The surface that this binder covers on the 50S ribosomal protein L7/L12, from Bacteria candidate phyla, is built mainly from strands and loops. Aromatic rings, prolines and an isoleucine offer nonpolar contact, a glycine-rich turn offers backbone for hydrogen bonding, and lysines add positive charge.

Target sequence: MSDLPEKQVKRLKSLIQEAETNLAAAKELLISLVGEDPAITRNVEEVAGKVIEGVFDGQNMIGPDGKTYPVPANYASKSKLIEGDILKLTIADDGGFIYKQIGPVARKQLIGTLVQHDGGYFVEVSGREYRVLLASVTYFRAKVGDQISVVVPEDNREAEWAAIEAPL

Starting binder, a 66-residue miniprotein: QHKYPWLSEEIRRYFIMFLEAFQEGYITIEQGIANLFKTFEDDPEGIKEIEENYDKILEAFRKLQQ

Co-folded model of the target and the binder:
Amino acid sequence: MSDLPEKQVKRLKSLIQEAETNLAAAKELLISLVGEDPAITRNVEEVAGKVIEGVFDGQNMIGPDGKTYPVPANYASKSKLIEGDILKLTIADDGGFIYKQIGPVARKQLIGTLVQHDGGYFVEVSGREYRVLLASVTYFRAKVGDQISVVVPEDNREAEWAAIEAPL
Amino acid sequence: QHKYPWLSEEIRRYFIMFLEAFQEGYITIEQGIANLFKTFEDDPEGIKEIEENYDKILEAFRKLQQ
Repeated sequence: MSDLPEKQVKRLKSLIQEAETNLAAAKELLISLVGEDPAITRNVEEVAGKVIEGVFDGQNMIGPDGKTYPVPANYASKSKLIEGDILKLTIADDGGFIYKQIGPVARKQLIGTLVQHDGGYFVEVSGREYRVLLASVTYFRAKVGDQISVVVPEDNREAEWAAIEAPL
Repeated sequence: QHKYPWLSEEIRRYFIMFLEAFQEGYITIEQGIANLFKTFEDDPEGIKEIEENYDKILEAFRKLQQ
């Protein structure tokens, strides 16, 4: 029998907390054992975490190395990310991947009509189309033909993506 | 592209990111697998796909462990 979604989330949080406790204990033990060897201590510190900053391109984060890092569509939709927003990806001590927007670009609000073609969703505004994430359409329960409020970068007329702000 | 064709594109993108993080020493195999389930926790079809391919996912991580 499958658990309810809320029960599964609570169980996952509990498992995560247990893993965090075990990881902390393992780190303390490892530091205690290898603190006498700087080379080994250095390797332990390299496992402890990493921070990557990048620019949101409408779907992904482009890192300073030119690599593309996938951004969870639900996060992008709920956070209303737009092209040019600066993101931080942290690989936490417990191994979690945490995205945080740290540098929003100026936003311009538009009102348009949700349309669908070529397997994707778009908002049409005065003869121009902006792509929107499927996850945003689902989250806001928008339907083709709806008038929706979206945001785009104020100073980037070449932007291809819009973030859904609210249904009307 | 030939890497991991047995996964749908969306799952594969995240799988590759977690494999690379493991290879670079930032996460364990267990953390990589947990991240994959967490990423798709609201996608029952995605969860089913991860579960159906669990052995291949685990094997891919273990191949990088060498």

All structures and outcomes described here are computed, and none has been checked by experiment.

The binder's first helix sets R13, Y14, M17, F18 and A21 against a target surface that includes Y69, P70, P72 and F97, while its E20 and E24 form salt bridges with target K67 and K50. A loop contributes Y26 and I27, and the second helix reaches the target's turn through Q31 and N35. Each mutant is compared with the template, the best design up to that point, which is initially the starting binder.

Here is what R13Q does to this binder: it sharply lowers predicted affinity. The arginine hydrogen-bonds to target N60 and lies against target P70, whereas the mutant cannot be placed on the target with confidence. Glutamine can also donate hydrogen bonds, but it is shorter and uncharged, so reach or charge probably matters here.

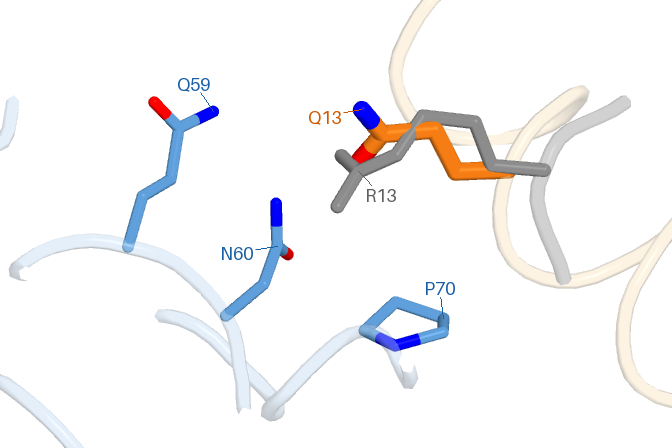
R13Q near target Q59, N60 and P70, with the old side chain in gray, the new one in orange and target residues in blue. Here and below, any dashes link polar atoms that lie close in one sampled model; the text goes by what most predictions agree on, which may be fewer bonds.

Predicted binding after E30N is about the same. Neither glutamate nor asparagine at this position in the binder's second helix keeps up a contact with the target, which would explain why the charge is dispensable. The template stays unchanged.

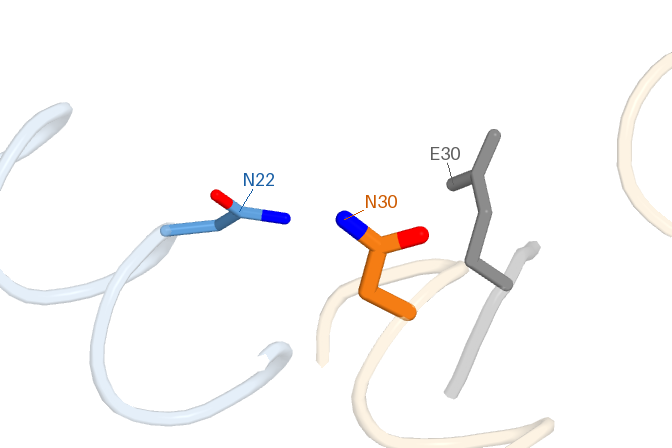
E30N, shown with target N22.

Next to the template, the Y14I+G25M mutant is predicted to bind far worse. Binder Y14 rests on target P70 and P72 and hydrogen-bonds to the backbone of V71, while loop residue G25 only grazes target E46 and V47. The mutant has no reliable bound arrangement. Isoleucine lacks the flat face that suits proline rings, and methionine may crowd or strain the loop, so either mutation could be responsible.

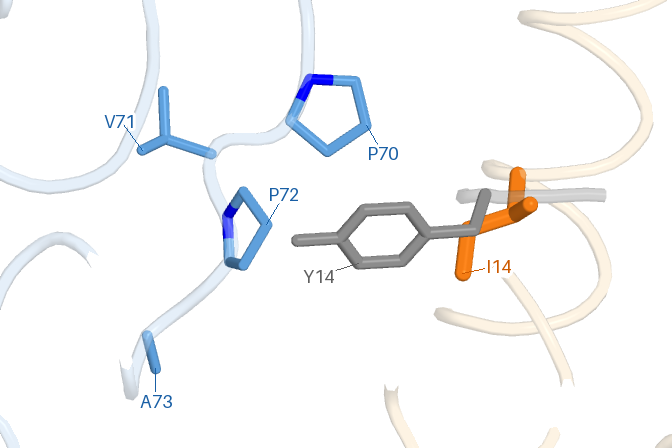
Y14I beside target P70, V71, P72 and A73, with the mutant laid onto the template's pose.

The effect of I27N+K38E is a large fall in predicted affinity. In the binder's loop, I27 lies against target G95 and F97; K38, in the second helix, has no lasting contact. How the mutant would sit is uncertain. Putting a polar amide against a phenyl ring is the likelier cause, although the charge reversal is not tested separately.

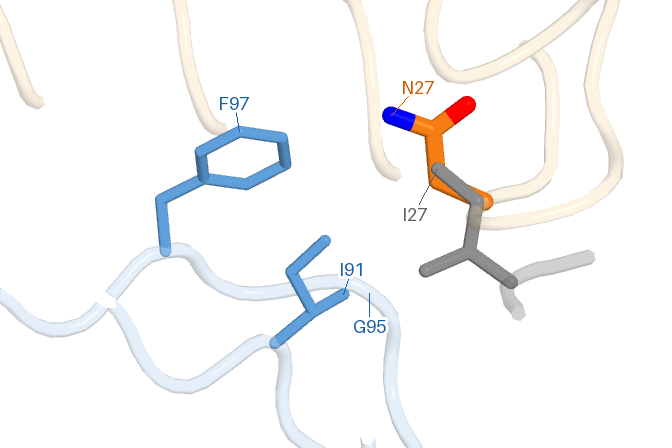
I27N with target I91, G95 and F97.

Binding after Y26L is expected to be essentially unchanged. Leucine in the binder's loop meets target K50 and I91, just as tyrosine does. This suggests that the site needs nonpolar bulk against the isoleucine and the lysine's hydrocarbon stem, with no special need for a ring. The template keeps Y26.

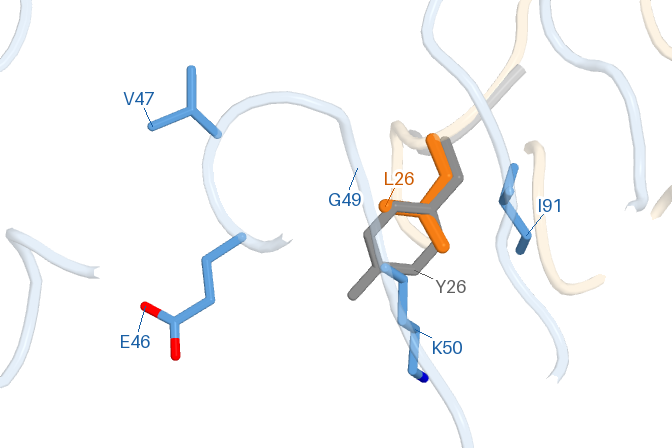
Y26L among target E46, V47, G49, K50 and I91.

Compared with the template, the Y14W mutant binds better in the prediction. Tryptophan gives up the hydrogen bond to the target's V71 backbone but lies across P70, V71 and P72 and extends to Y99. Binder R13 loses its packing against target P70. The broader ring appears to outweigh these losses, and Y14W is carried forward.

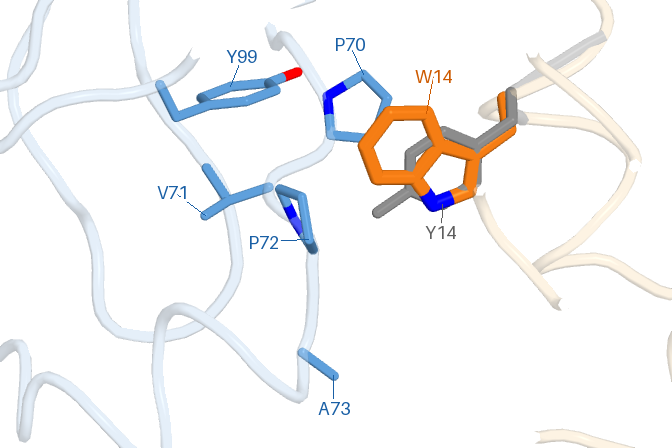
Y14W with target P70, V71, P72, A73 and Y99.

Introducing A21L+Y26W leaves predicted affinity about where it was. Binder position 21 trades contact with target F97 for I91. W26 retains target K50 and I91, adds I52 and hydrogen-bonds to K50 through the backbone. Elsewhere, binder R13, W14 and M17 pick up target P70, F97 and L89 respectively, while W14 loses Y99 and I27 loses F97. The larger side chains seem to rearrange the interface without improving it, and neither is kept.

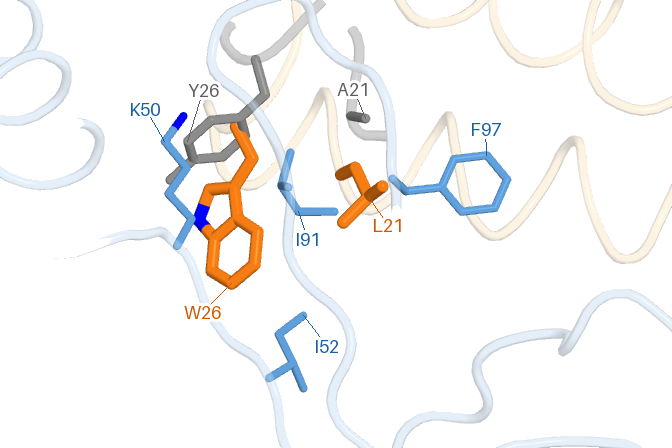
A21L+Y26W with target K50, I52, I91 and F97.

Modelled binding after F18L is much weaker. Binder F18, in the first helix, sits against target F97, and with leucine no dependable complex emerges. Since leucine is also hydrophobic, the result points to a need for the size or flat shape of an aromatic ring.

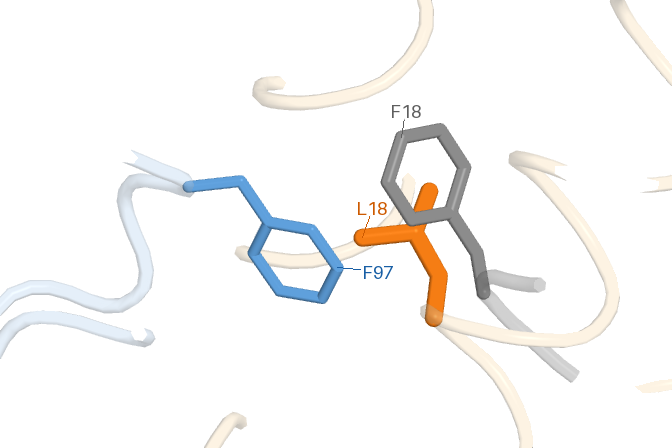
F18L beside target F97.

Set against the template, the N35T mutant is predicted to bind far more poorly. The asparagine, in the binder's second helix, hydrogen-bonds to the backbone of target G95; the mutant's position on the target is unresolved. Threonine is polar too, but its hydroxyl lies closer to the main chain and may fall short, and its branched shape is less comfortable in a helix.

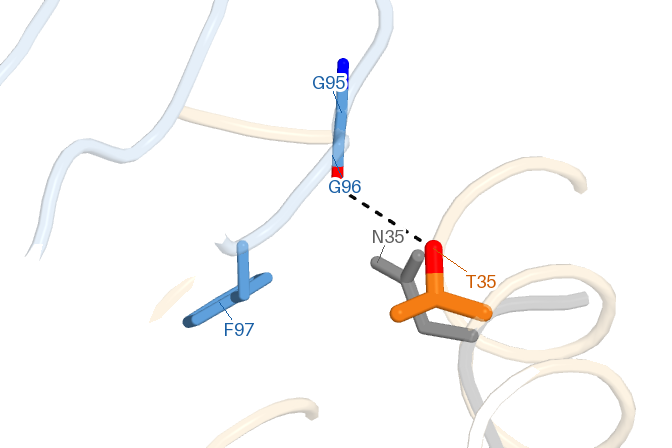
N35T near target G95, G96 and F97.

Here is what A21R does: it lowers predicted affinity. Binder A21 touches target F97, and arginine extends that contact to Y69 and I91 but brings its positive charge close to target K67. Binder E24 gains a salt bridge to K67 and Q31 gains contacts with target D93 and D94, while W14 loses Y99 and I27 loses G95. Because leucine at 21 is tolerated, at least alongside W26, repulsion is a more plausible cause than bulk alone. The template retains alanine.

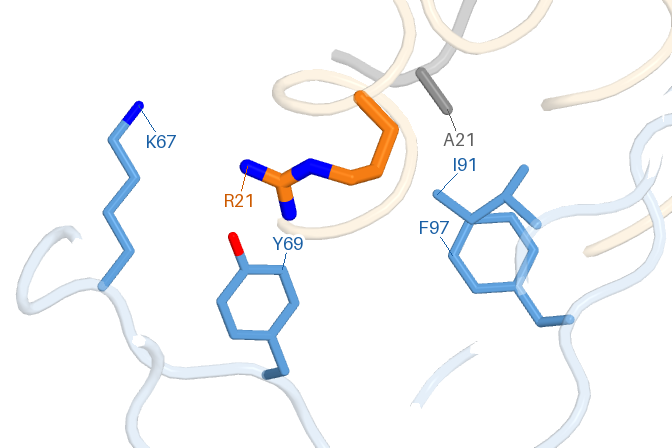
A21R with target K67, Y69, I91 and F97.

Binding after F18Y is predicted to be stronger. Tyrosine lies against target F97 as phenylalanine does, preserving the aromatic pairing that leucine cannot supply. No new hydrogen bond appears, so the contacts leave the gain unexplained. Y18 joins W14 in the template.

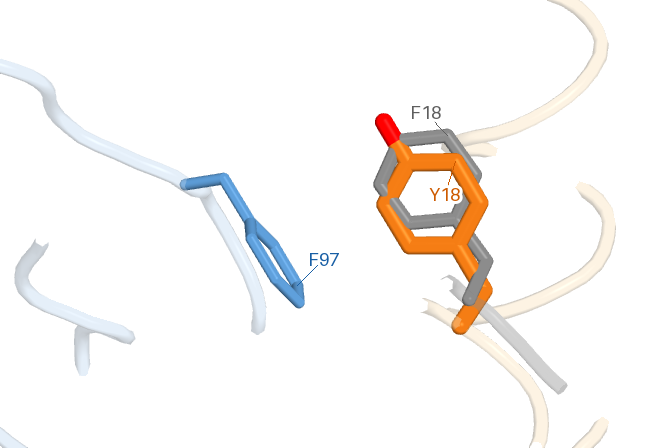
F18Y beside target F97.

Next to this updated template, the R13Q mutant is expected to bind far worse. Here binder R13 only brushes target P70, yet replacing it again leaves the complex ill defined. So light a contact does not account for the loss, but the same result in two backgrounds argues for keeping arginine.

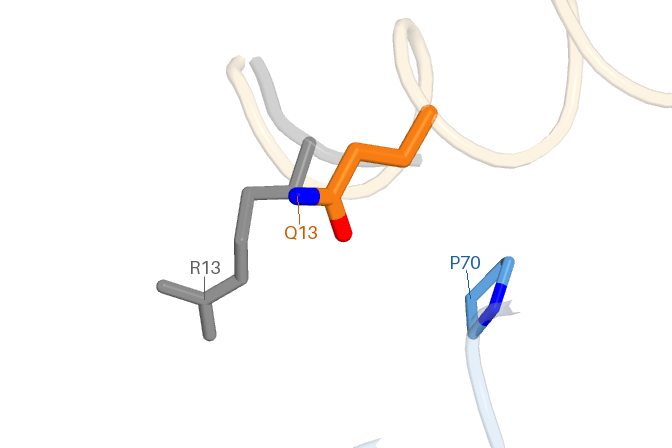
R13Q with target P70.

The mutations Y26E+I27T cut predicted affinity steeply. In the template, binder Y26 covers target K50 and I91, and I27 covers G95 and F97; the mutant finds no convincing placement. Both mutations make the loop more polar, probably spoiling its nonpolar face, and any attraction between glutamate and target K50 is not enough to rescue it. Their separate shares are unknown.

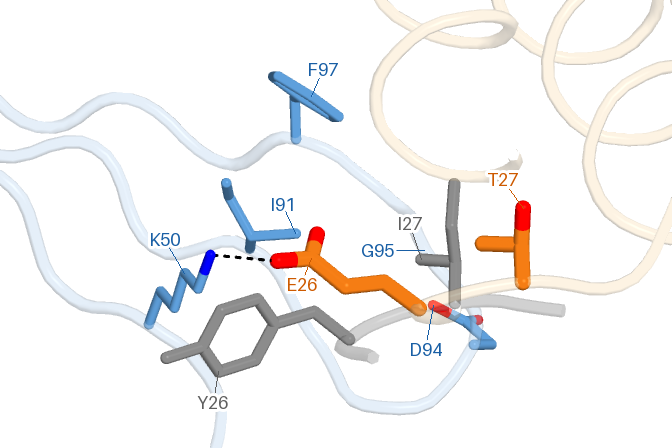
Y26E+I27T with target K50, I91, D94, G95 and F97.

Computed binding after Y18Q+Q31L is much weaker. The pair removes the binder's ring against target F97, along with the amide that hydrogen-bonds to the backbone of target D94 and lies beside G95. No trustworthy bound structure results. The loss fits an aromatic requirement at 18, but leucine's inability to make the side-chain hydrogen bond at 31 may also contribute.

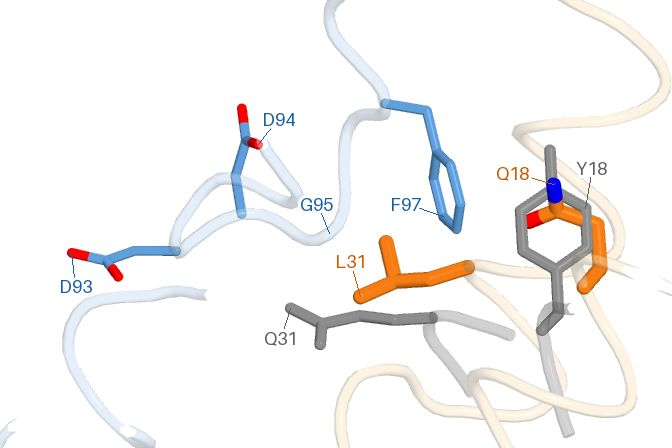
Y18Q+Q31L with target D93, D94, G95 and F97.

Relative to the template, the T39V mutant is predicted to bind about equally well. Threonine and valine are similar in shape, and neither engages the target steadily from this point in the second helix. Binder A21 loses touch with target F97 at no evident cost. The mutation is not retained.

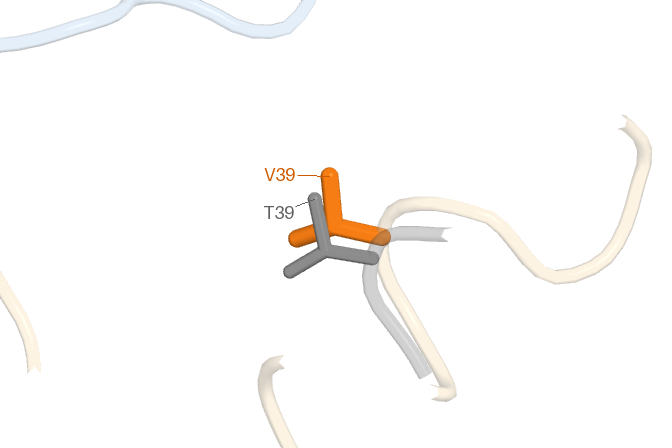
T39V, with no target residue close enough to be drawn.

Here is what W14F+Y26L does: it raises predicted affinity. Binder F14 keeps target P70, V71 and P72 but does not reach Y99, L26 keeps target K50 and I91, and R13 again lies against P70. A smaller ring may leave the arginine more room. Y26L alone is neutral in the starting binder, but W14F is never tested alone, so the gain belongs to the pair. Both are carried forward.

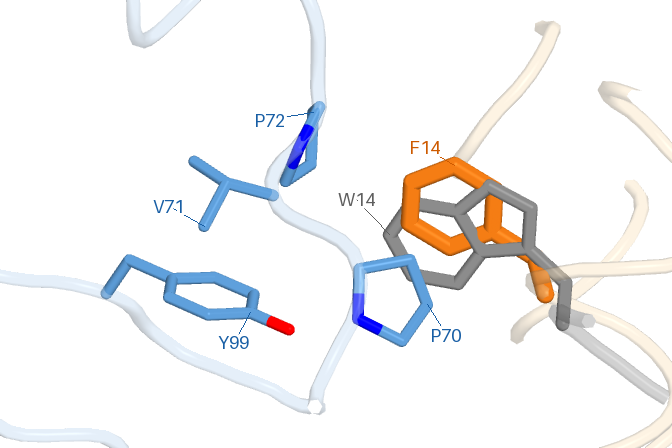
W14F with target P70, V71, P72 and Y99.

This mutant is the best design overall. It differs from the start by Y14F+F18Y+Y26L, is predicted to bind far better, and has a confidently modelled interface.

Final binder: QHKYPWLSEEIRRFFIMYLEAFQEGLITIEQGIANLFKTFEDDPEGIKEIEENYDKILEAFRKLQQ

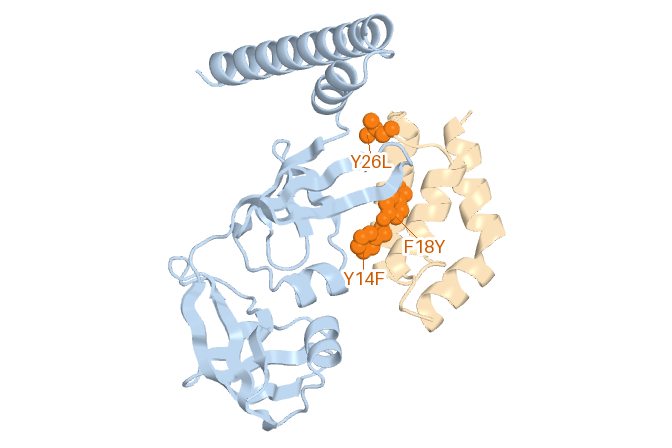
The final complex, with the target in pale blue, the binder in pale orange and side chains that differ from the start as orange spheres.

For this target, the predictions favor a nonpolar center with aromatic rings at binder positions 14 and 18. Position 14 covers the target's P70–P72 stretch, with phenylalanine in the best design, and position 18 meets target F97, where tyrosine does best among the residues tried. Binder M17, never varied, and A21 fill out this face. The binder's loop is best kept hydrophobic, with leucine or an aromatic residue at 26 against target K50 and I91, and isoleucine at 27 against G95 and F97.

Around that center, the predictions favor keeping binder R13, which reaches target N60 and P70, and N35, which bonds to the G95 backbone. Binder Q31 and E20 also bond to the target's D94 backbone and K67 respectively, though neither is tested alone. Positions 30 and 39 tolerate the mutations tried. The changes to avoid are shortening the side chains at 13 or 35, removing the ring at 18 and placing a positive charge at 21, near target K67. On evidence from paired mutations only, a nonaromatic residue at 14 and polar residues at 26 and 27 also look unfavorable.